# Fitting a minibinder to a heme iron utilization protein

The starting design is a 94-residue minibinder that lays two helices against its target, a heme iron utilization protein from unclassified Alphaproteobacteria. All structures and binding outcomes here are computer predictions, not measurements.

Target sequence: MSLSSQSTVVAAGARALVRQCDRAILSTAQADEGGWPYGSLVMTACDYEGKPIMLLSDLAEHSKNLSQDVRASLLFDATDGLENPLTGARVTVMGRAVLTKTLTDRERYLARHPSSAVYVDFADFKFYSVEVTRVHQVAGFGQIDWISAEAFLCETSRMTEFAAVEAQIIEKLNRESMDKESLYGSVSLVLAGDDWSFTGIDPEGCDLRAGSRVRRILFDKPVTDLASTLDALKELAGRTTTA

Starting design: MEREVEGGKYKYTLIARAQIKEEDYEDRAEALRRLEKGLEKFSGAKVSLEIEREDLEDGKVLLKVKMKVETESEDLADELEEIVEFFLGNLQFH

A model of the two together, with the target as the first chain:
Amino acid sequence: MSLSSQSTVVAAGARALVRQCDRAILSTAQADEGGWPYGSLVMTACDYEGKPIMLLSDLAEHSKNLSQDVRASLLFDATDGLENPLTGARVTVMGRAVLTKTLTDRERYLARHPSSAVYVDFADFKFYSVEVTRVHQVAGFGQIDWISAEAFLCETSRMTEFAAVEAQIIEKLNRESMDKESLYGSVSLVLAGDDWSFTGIDPEGCDLRAGSRVRRILFDKPVTDLASTLDALKELAGRTTTA
Amino acid sequence: MEREVEGGKYKYTLIARAQIKEEDYEDRAEALRRLEKGLEKFSGAKVSLEIEREDLEDGKVLLKVKMKVETESEDLADELEEIVEFFLGNLQFH
Repeated sequence: MSLSSQSTVVAAGARALVRQCDRAILSTAQADEGGWPYGSLVMTACDYEGKPIMLLSDLAEHSKNLSQDVRASLLFDATDGLENPLTGARVTVMGRAVLTKTLTDRERYLARHPSSAVYVDFADFKFYSVEVTRVHQVAGFGQIDWISAEAFLCETSRMTEFAAVEAQIIEKLNRESMDKESLYGSVSLVLAGDDWSFTGIDPEGCDLRAGSRVRRILFDKPVTDLASTLDALKELAGRTTTA
Repeated sequence: MEREVEGGKYKYTLIARAQIKEEDYEDRAEALRRLEKGLEKFSGAKVSLEIEREDLEDGKVLLKVKMKVETESEDLADELEEIVEFFLGNLQFH
């Protein structure tokens, strides 16, 4: 394996962990306290590139901190349920938290966290995107990697066309889940069943939710259009129907 | 949160508290009333909000919130509970 290939695999792993998490510990600096580090829990979504998206109230301490110092780090943690959590995977995303008014960021966040729809347009709530500077991954003992922003972020040149159809694909998968005779219904029944709903698709996989729980299903290889997306979902359904 | 079922109606009560600076009280109370109206608009369910203030030392107040939702749908009641919990968490209530 070349160093380039190894870097790509490591970065994809870190990105996958970030995409599958629905929350992170956000670290911000208290400018009025000499830059004292302040940690808080935030709910997250992820854009097509892999940048975290947050919806924050201006009334929260971390928003006040970000108004004075935009530097942030987010710790994503996949150690739940481990007897020794220090053996588990963790990813720190470091960057600048910037306001975003991008419709796609809004839509992806709301699909993952639909409870926010009631208050998303209140004057004190704003979306933030993390402009990634660097990433640090710990994945069990002995695997510690610093990952550049360039390596971490996905190429997005094909995302505009995919974004235009994503909502339609998701709608059909969720709407037809009750129709066992349709293609979308049969796929949805196997992958989502009665309890899970699809919330997003990106070239690397799909996200689902059931209440407050989230699930991510990875494709074997990237997809970029409706047909290849459905083929990838059908392949996964054929392999995972007993899960 | 308290959950009751009576005569086919689901009555959920959430109680939360935050210790805040006195100067932040009005913005927080307004945000809570915005949520109350937003929940009614979103769901059509009966929603009520009680806000109490207890003055503390050093320019701080204890903001106490009781929010009640009532609906004939368990799924809607669960959804409204989740919305309130996420909202209050975003404003760092406990």

The binder's helix 2 rests Ile83, Phe86 and Phe87 on a largely hydrophobic target surface that includes Met43, Val118, Tyr119, Phe122 and Phe125. From helix 1, Asp24 and Arg34 form salt bridges with target Lys64 and Asp124. Each step makes substitutions in the binder and is compared with the parent sequence, the best design so far.

## Helix 1 and the surface around target Val118

Problem: Step 1 makes R28F, R34Y, L35M and V84L. Arg28 hydrogen-bonds to the backbone of target Leu59, Arg34 meets target Phe122 and Asp124, Leu35 grazes target Val118 and Phe122, and Val84 has no stable partner. Does predicted binding go up, go down or stay flat?

Solution: Down. Met35 packs against target Val118, Tyr119 and Phe122, but Tyr34 loses the salt bridge and Phe28 finds no partner. The extra packing may not repay the lost polar contacts.

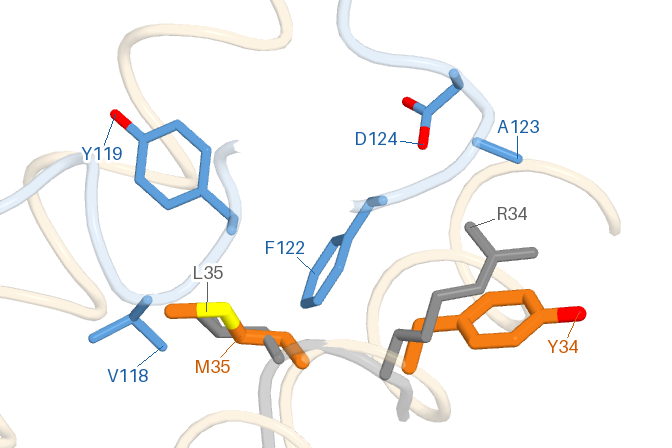
L35M and R34Y near Val118, Tyr119, Phe122 and Asp124, with old side chains gray, new ones orange and target residues blue. Here and below, any dashes link polar atoms that lie close in one sampled model; some don't hold up in repeat predictions, and the text doesn't count them.

Problem: Step 2 makes D27N and L39F, where the old residues only brush target Leu59 and Val118, respectively. Is this a stronger or weaker candidate?

Solution: Much weaker, the prediction says. Phe39 settles on target Val118, Asn27 still brushes target Leu59, and binder Leu35 gains target Phe122. These contacts do not explain the drop.

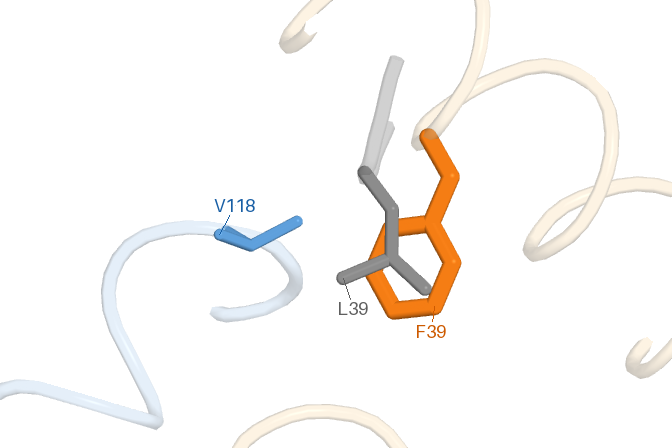
L39F beside target Val118.

## Helix 2 and the surface around target Phe125

Problem: Step 3 makes D24S, L35A, F87L and L91Q. Asp24 pairs with target Lys64, Leu35 is marginal, Phe87 packs against target Tyr119, Phe122 and Phe125, and Leu91 shares that Phe125. Would I regret ordering this?

Solution: Probably; predicted binding is far worse, and no reliable placement emerges. Losing a charge while trimming hydrophobic side chains may leave too little to hold the binder.

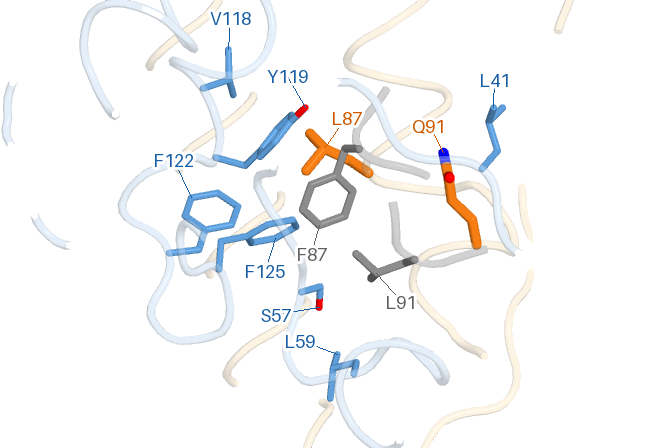
F87L and L91Q near target Leu59, Tyr119, Phe122 and Phe125.

Problem: Step 4 makes R28Q, F42Y, E82Q and L91E. The old residues contact the target's Leu59 backbone, Val118, Ser115 and Phe125, in that order. Is predicted binding up, down or flat?

Solution: Sharply down. Gln28 lies against target Leu59 and Tyr42 keeps target Val118, but Gln82 loses the hydrogen bond to target Ser115, and Glu91 shifts to target Ser40. A carboxylate probably suits the aromatic patch poorly, though its effect is not isolated.

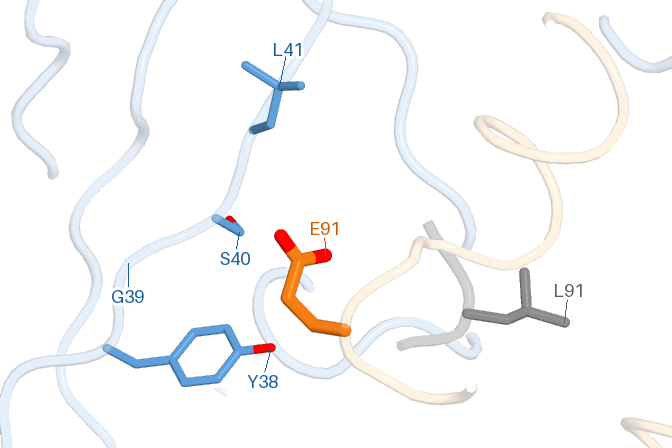
L91E near target Tyr38, Ser40 and Leu41, with the old binder laid onto the new pose.

Problem: Step 5 makes D24Q, R34L, F42V and F87L. Asp24 and Arg34 supply the salt bridges, Phe42 covers target Val118, and Phe87 sits among the target's aromatic rings. Stronger or weaker?

Solution: Far weaker, it seems, with no trustworthy modelled complex. The bridging charges and two rings disappear together, and any of these losses could matter.

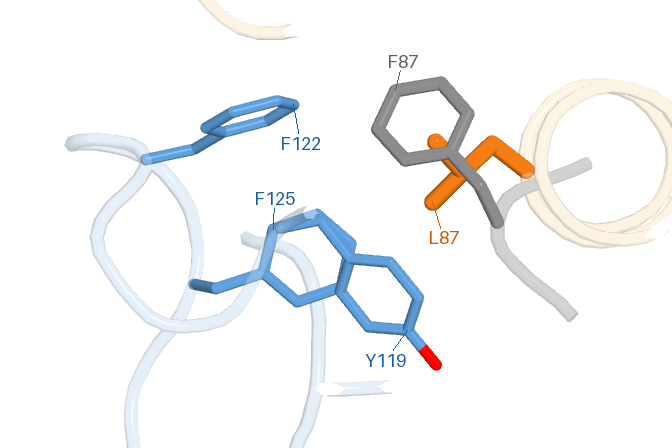
F87L beside target Tyr119, Phe122 and Phe125.

Problem: Step 6 makes R28E, L39F, N90D and Q92M. Arg28 bonds to target Leu59, Leu39 grazes target Val118, and Asn90 rests on target Phe125. Gln92 packs on target Ala60 and hydrogen-bonds to target Tyr38 and the Glu61 backbone. Is this an order I'd regret?

Solution: Probably; predicted binding falls steeply and the docking is uncertain. New negative charges beside hydrophobic target residues may be costly, and L39F also featured in step 2's drop.

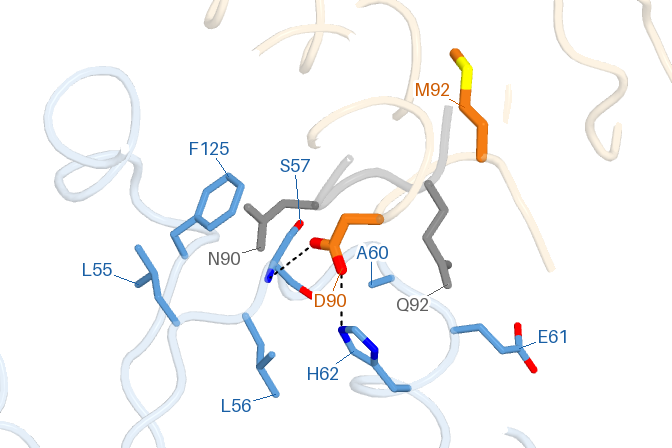
N90D and Q92M near target Ala60, Glu61 and Phe125.

Problem: Step 7 makes G38A, L88M, N90K and Q92G. Gly38 skims target Val118, Leu88 has no lasting contact, Asn90 meets target Phe125, and Gln92 hydrogen-bonds to target Tyr38 and Glu61. Up, down or flat for predicted binding?

Solution: Far down, without a convincing pose. A long, charged lysine beside target Phe125 is one plausible cause.

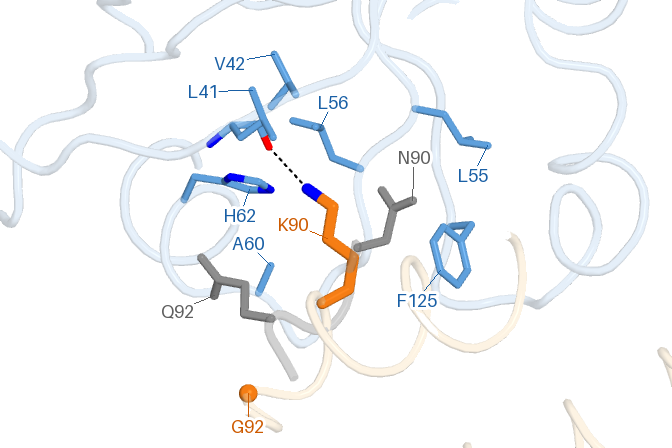
N90K and Q92G near target Leu41, Ala60 and Phe125.

Problem: Step 8 makes R28F, F86I, G89M and N90S. Arg28 bonds to the target's Leu59 backbone, Phe86 covers target Met43 and Ser115, Gly89 has no regular partner, and Asn90 touches target Phe125. Stronger candidate or weaker?

Solution: Stronger in the prediction, and all four substitutions enter the parent sequence. Phe28 now packs against target Leu59, Ser90 keeps target Phe125, and Met89 just reaches target Leu41, while Ile86 makes only light contact. A small, neutral residue at 90 may fit better than the charged ones tried. R28F also appeared in step 1's loss, so its value may depend on the accompanying changes.

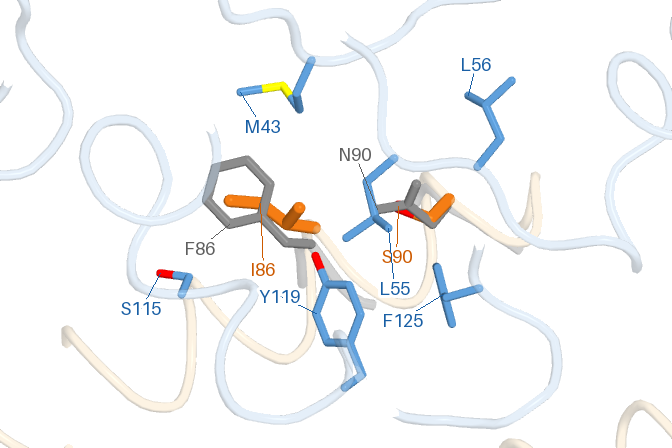
N90S and F86I near target Met43, Ser115, Tyr119 and Phe125.

Problem: Step 9 makes D27A, R34F, I86Q and F87N. Asp27 now rests on target Leu59, Arg34 meets target Phe122 and Asp124, Ile86 grazes target Met43, and Phe87 fills the aromatic patch. Would ordering it be a mistake?

Solution: Probably; predicted binding is much worse, with no dependable arrangement. Polar amides likely suit this hydrophobic surface poorly, and Phe34 cannot form a salt bridge.

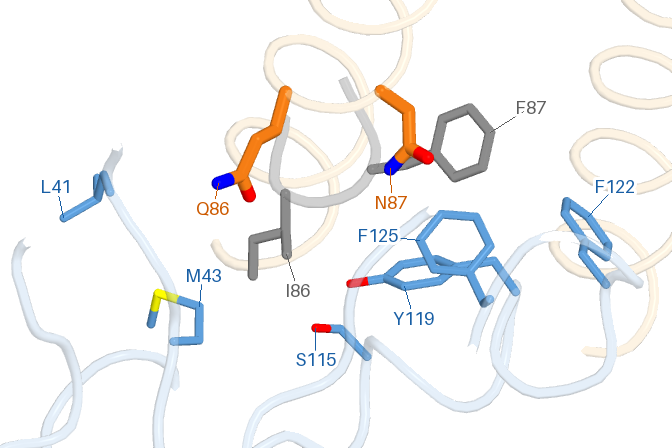
F87N and I86Q near target Met43, Tyr119, Phe122 and Phe125.

## Target Lys64 and the aromatic patch

Problem: Step 10 makes D24E and G38A. Asp24 pairs with target Lys64, and Gly38 skims target Val118. Does predicted binding rise, fall or hold?

Solution: It rises, and both join the parent sequence. Glu24 keeps the salt bridge, and Ala38 adds a methyl group against target Phe122. Both residues also favor helices more than those they replace, so either could be responsible.

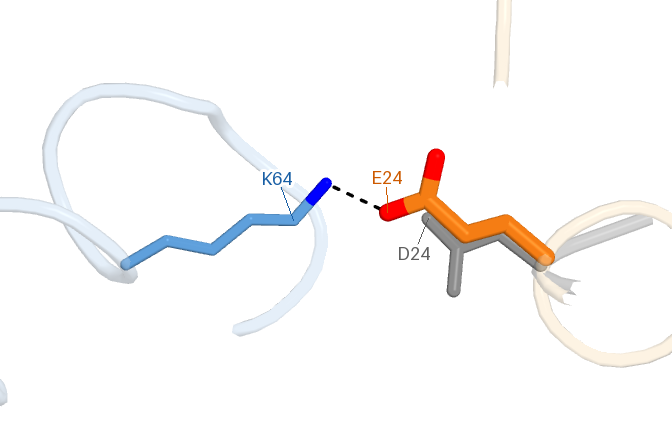
D24E beside target Lys64.

Problem: Step 11 makes R34Y, L35F, E82Q and F87L. Arg34 bridges to target Asp124, Leu35 grazes target Val118 and Phe122, Glu82 lies on target Ser115, and Phe87 meets the target's rings. Is the candidate stronger or weaker?

Solution: Much weaker, it appears; the modelled binder finds no secure position. Losing the Arg34 charge and the Phe87 ring are recurring suspects, though neither is tested alone.

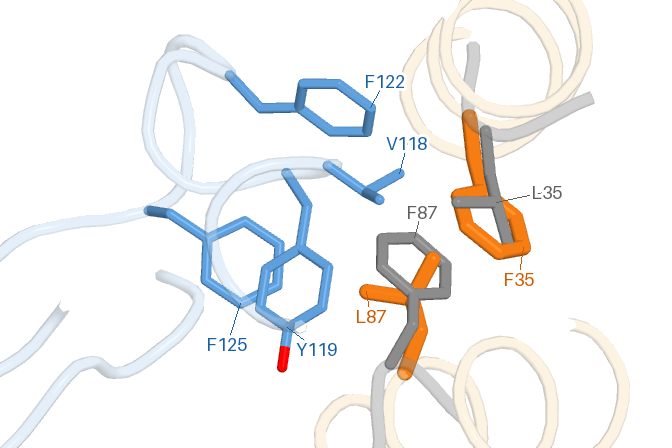
F87L and L35F near target Val118, Tyr119, Phe122 and Phe125.

Problem: Step 12 makes E24I and F87Y, replacing the partner of target Lys64 and the ring against target Tyr119, Phe122 and Phe125. Would I regret this order?

Solution: Not really; predicted binding is about unchanged, and the parent sequence stays. Tyr87 keeps the aromatic contacts. Ile24 loses the salt bridge, and binder Lys21 comes near the like-charged target Lys64. Either the bridge is dispensable or tyrosine offsets its loss.

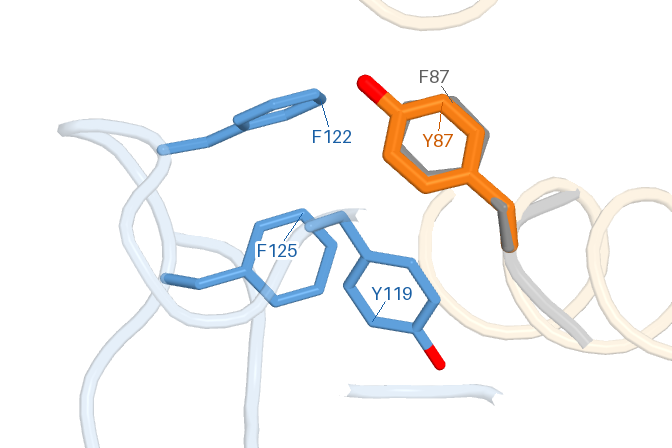
F87Y beside target Tyr119, Phe122 and Phe125.

Problem: Step 13 makes E82S, I86M, F87Y and Q92G. Glu82 rests on target Ser115, Ile86 grazes target Met43, Ser115 and Tyr119, Phe87 occupies the aromatic patch, and Gln92 contacts target Tyr38, Ala60 and Glu61. Is predicted binding up, down or flat?

Solution: Up, and all four are carried forward. Ser82 hydrogen-bonds to target Ser115, Met86 packs against target Met43 and His113, and Tyr87 retains the aromatic contacts. Flexible methionine may fit where branched isoleucine falls short. Gly92 makes no stable contact, so the glutamine's hydrogen bonds appear dispensable here.

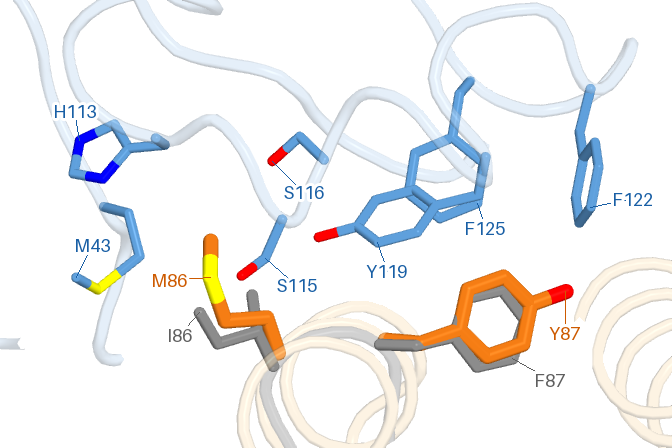
F87Y and I86M near target Met43, His113, Tyr119, Phe122 and Phe125.

Problem: Step 14 makes E24R, A31V, L39N and M86I. Glu24 pairs with target Lys64, Ala31 and Leu39 brush target Leu59 and Val118 respectively, and Met86 meets target Met43 and His113. Stronger or weaker?

Solution: Far weaker by prediction, with no credible docking. Arg24 may repel target Lys64. Ile86 served in earlier parent sequences, so it seems unlikely to explain the whole drop.

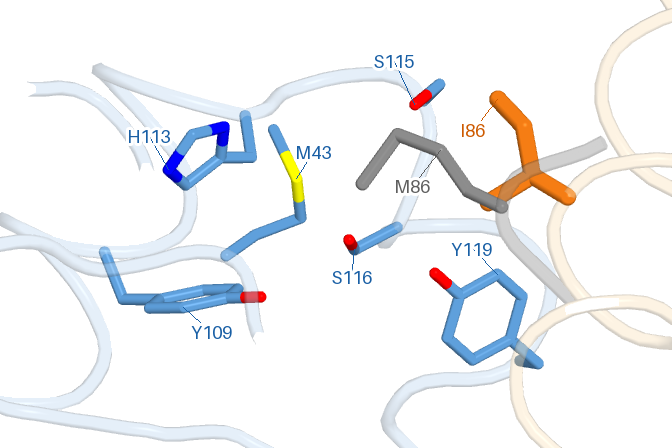
M86I near target Met43, His113, Ser115 and Tyr119.

## Outlying positions and the helix faces

Problem: Step 15 makes E22A and L88M, at helix positions without lasting target contacts. Would I be sorry to order it?

Solution: Not really; predicted binding barely moves, and neither is kept. The new residues also stay clear of the target. With G38A, Q92G and now L88M each tolerated in other settings, N90K becomes the leading suspect in step 7.

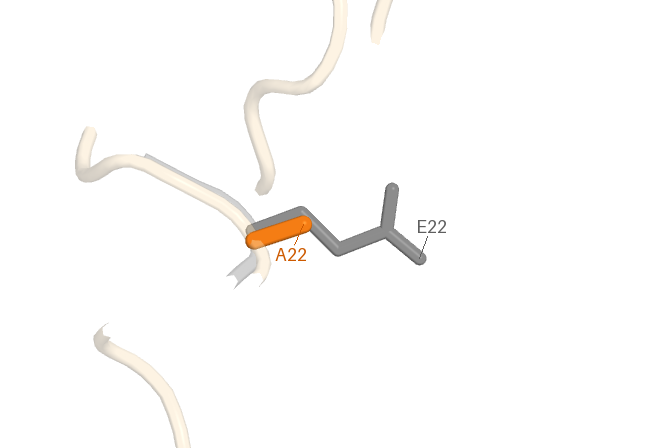
E22A, with no target residue close enough to draw.

Problem: Step 16 makes M1G in a loop and I20V in a strand, where neither old residue holds the target. Up, down or flat for predicted binding?

Solution: Essentially flat, and the parent sequence stands. Neither new residue engages the target, which probably explains the indifference.

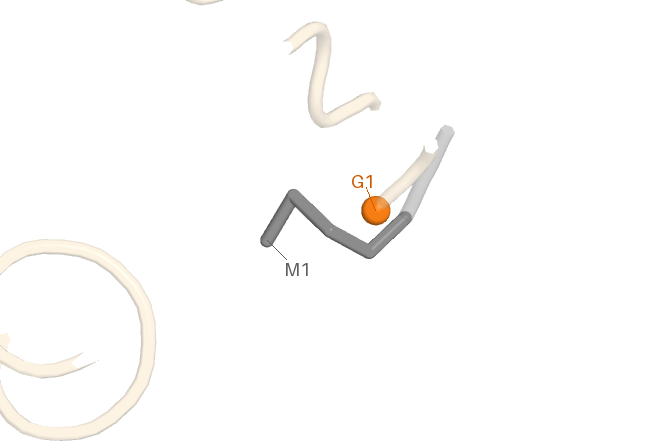
M1G, with no target residue near enough to show.

Problem: Step 17 makes F28W, A38V, Y87K and L91G. Phe28 and, by now, Leu91 pack against target Leu59, Ala38 meets target Phe122, and Tyr87 fills the aromatic patch. Is this candidate stronger or weaker?

Solution: Much weaker, the prediction suggests, and no pose is reliable. Lys87 would put a charge among the target's rings, Gly91 removes a packing side chain, and the larger Trp28 and Val38 may crowd their sites.

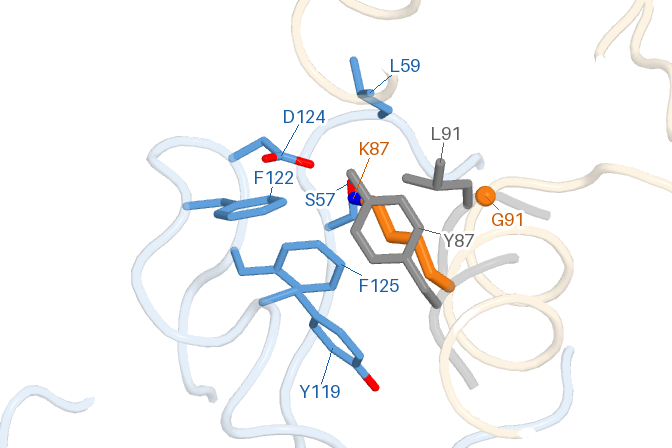
Y87K and L91G near target Leu59, Tyr119, Phe122 and Phe125.

## What this target wants from a binder

The best design comes from step 13 and combines the substitutions of steps 8, 10 and 13. Its predicted binding is far better than the start's, and its interface is modelled with confidence.

Final design: MEREVEGGKYKYTLIARAQIKEEEYEDFAEALRRLEKALEKFSGAKVSLEIEREDLEDGKVLLKVKMKVETESEDLADELESIVEMYLMSLGFH

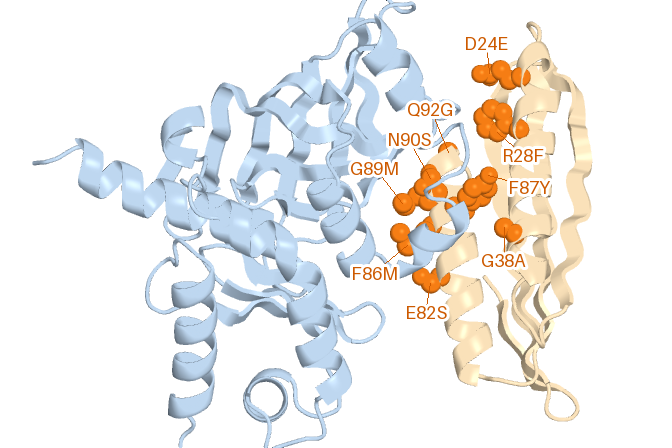
The whole final complex, with the target pale blue, the binder pale orange and side chains that differ from the start as orange spheres.

The predictions favor an aromatic ring, phenylalanine or tyrosine, at binder position 87, against target Tyr119, Phe122 and Phe125. Around it they favor hydrophobic packing: Met86 and Met89 on target Met43, Phe28 and Leu91 on target Leu59, and Phe42 and Ile83 on target Val118. Small residues complete the fit, with Ala38 on target Phe122, Ser90 on target Phe125 and Ser82 hydrogen-bonded to target Ser115. Arg34 pairs with target Asp124 and Glu24 with target Lys64, although the latter bridge seems less essential.

The predictions disfavor variants that lose the ring at 87, replace Arg34 or Leu39, put a charge at 90 or 91, or set a positive residue opposite target Lys64. Because the substitutions come in groups, these are patterns across designs, and each residue's own contribution remains an inference.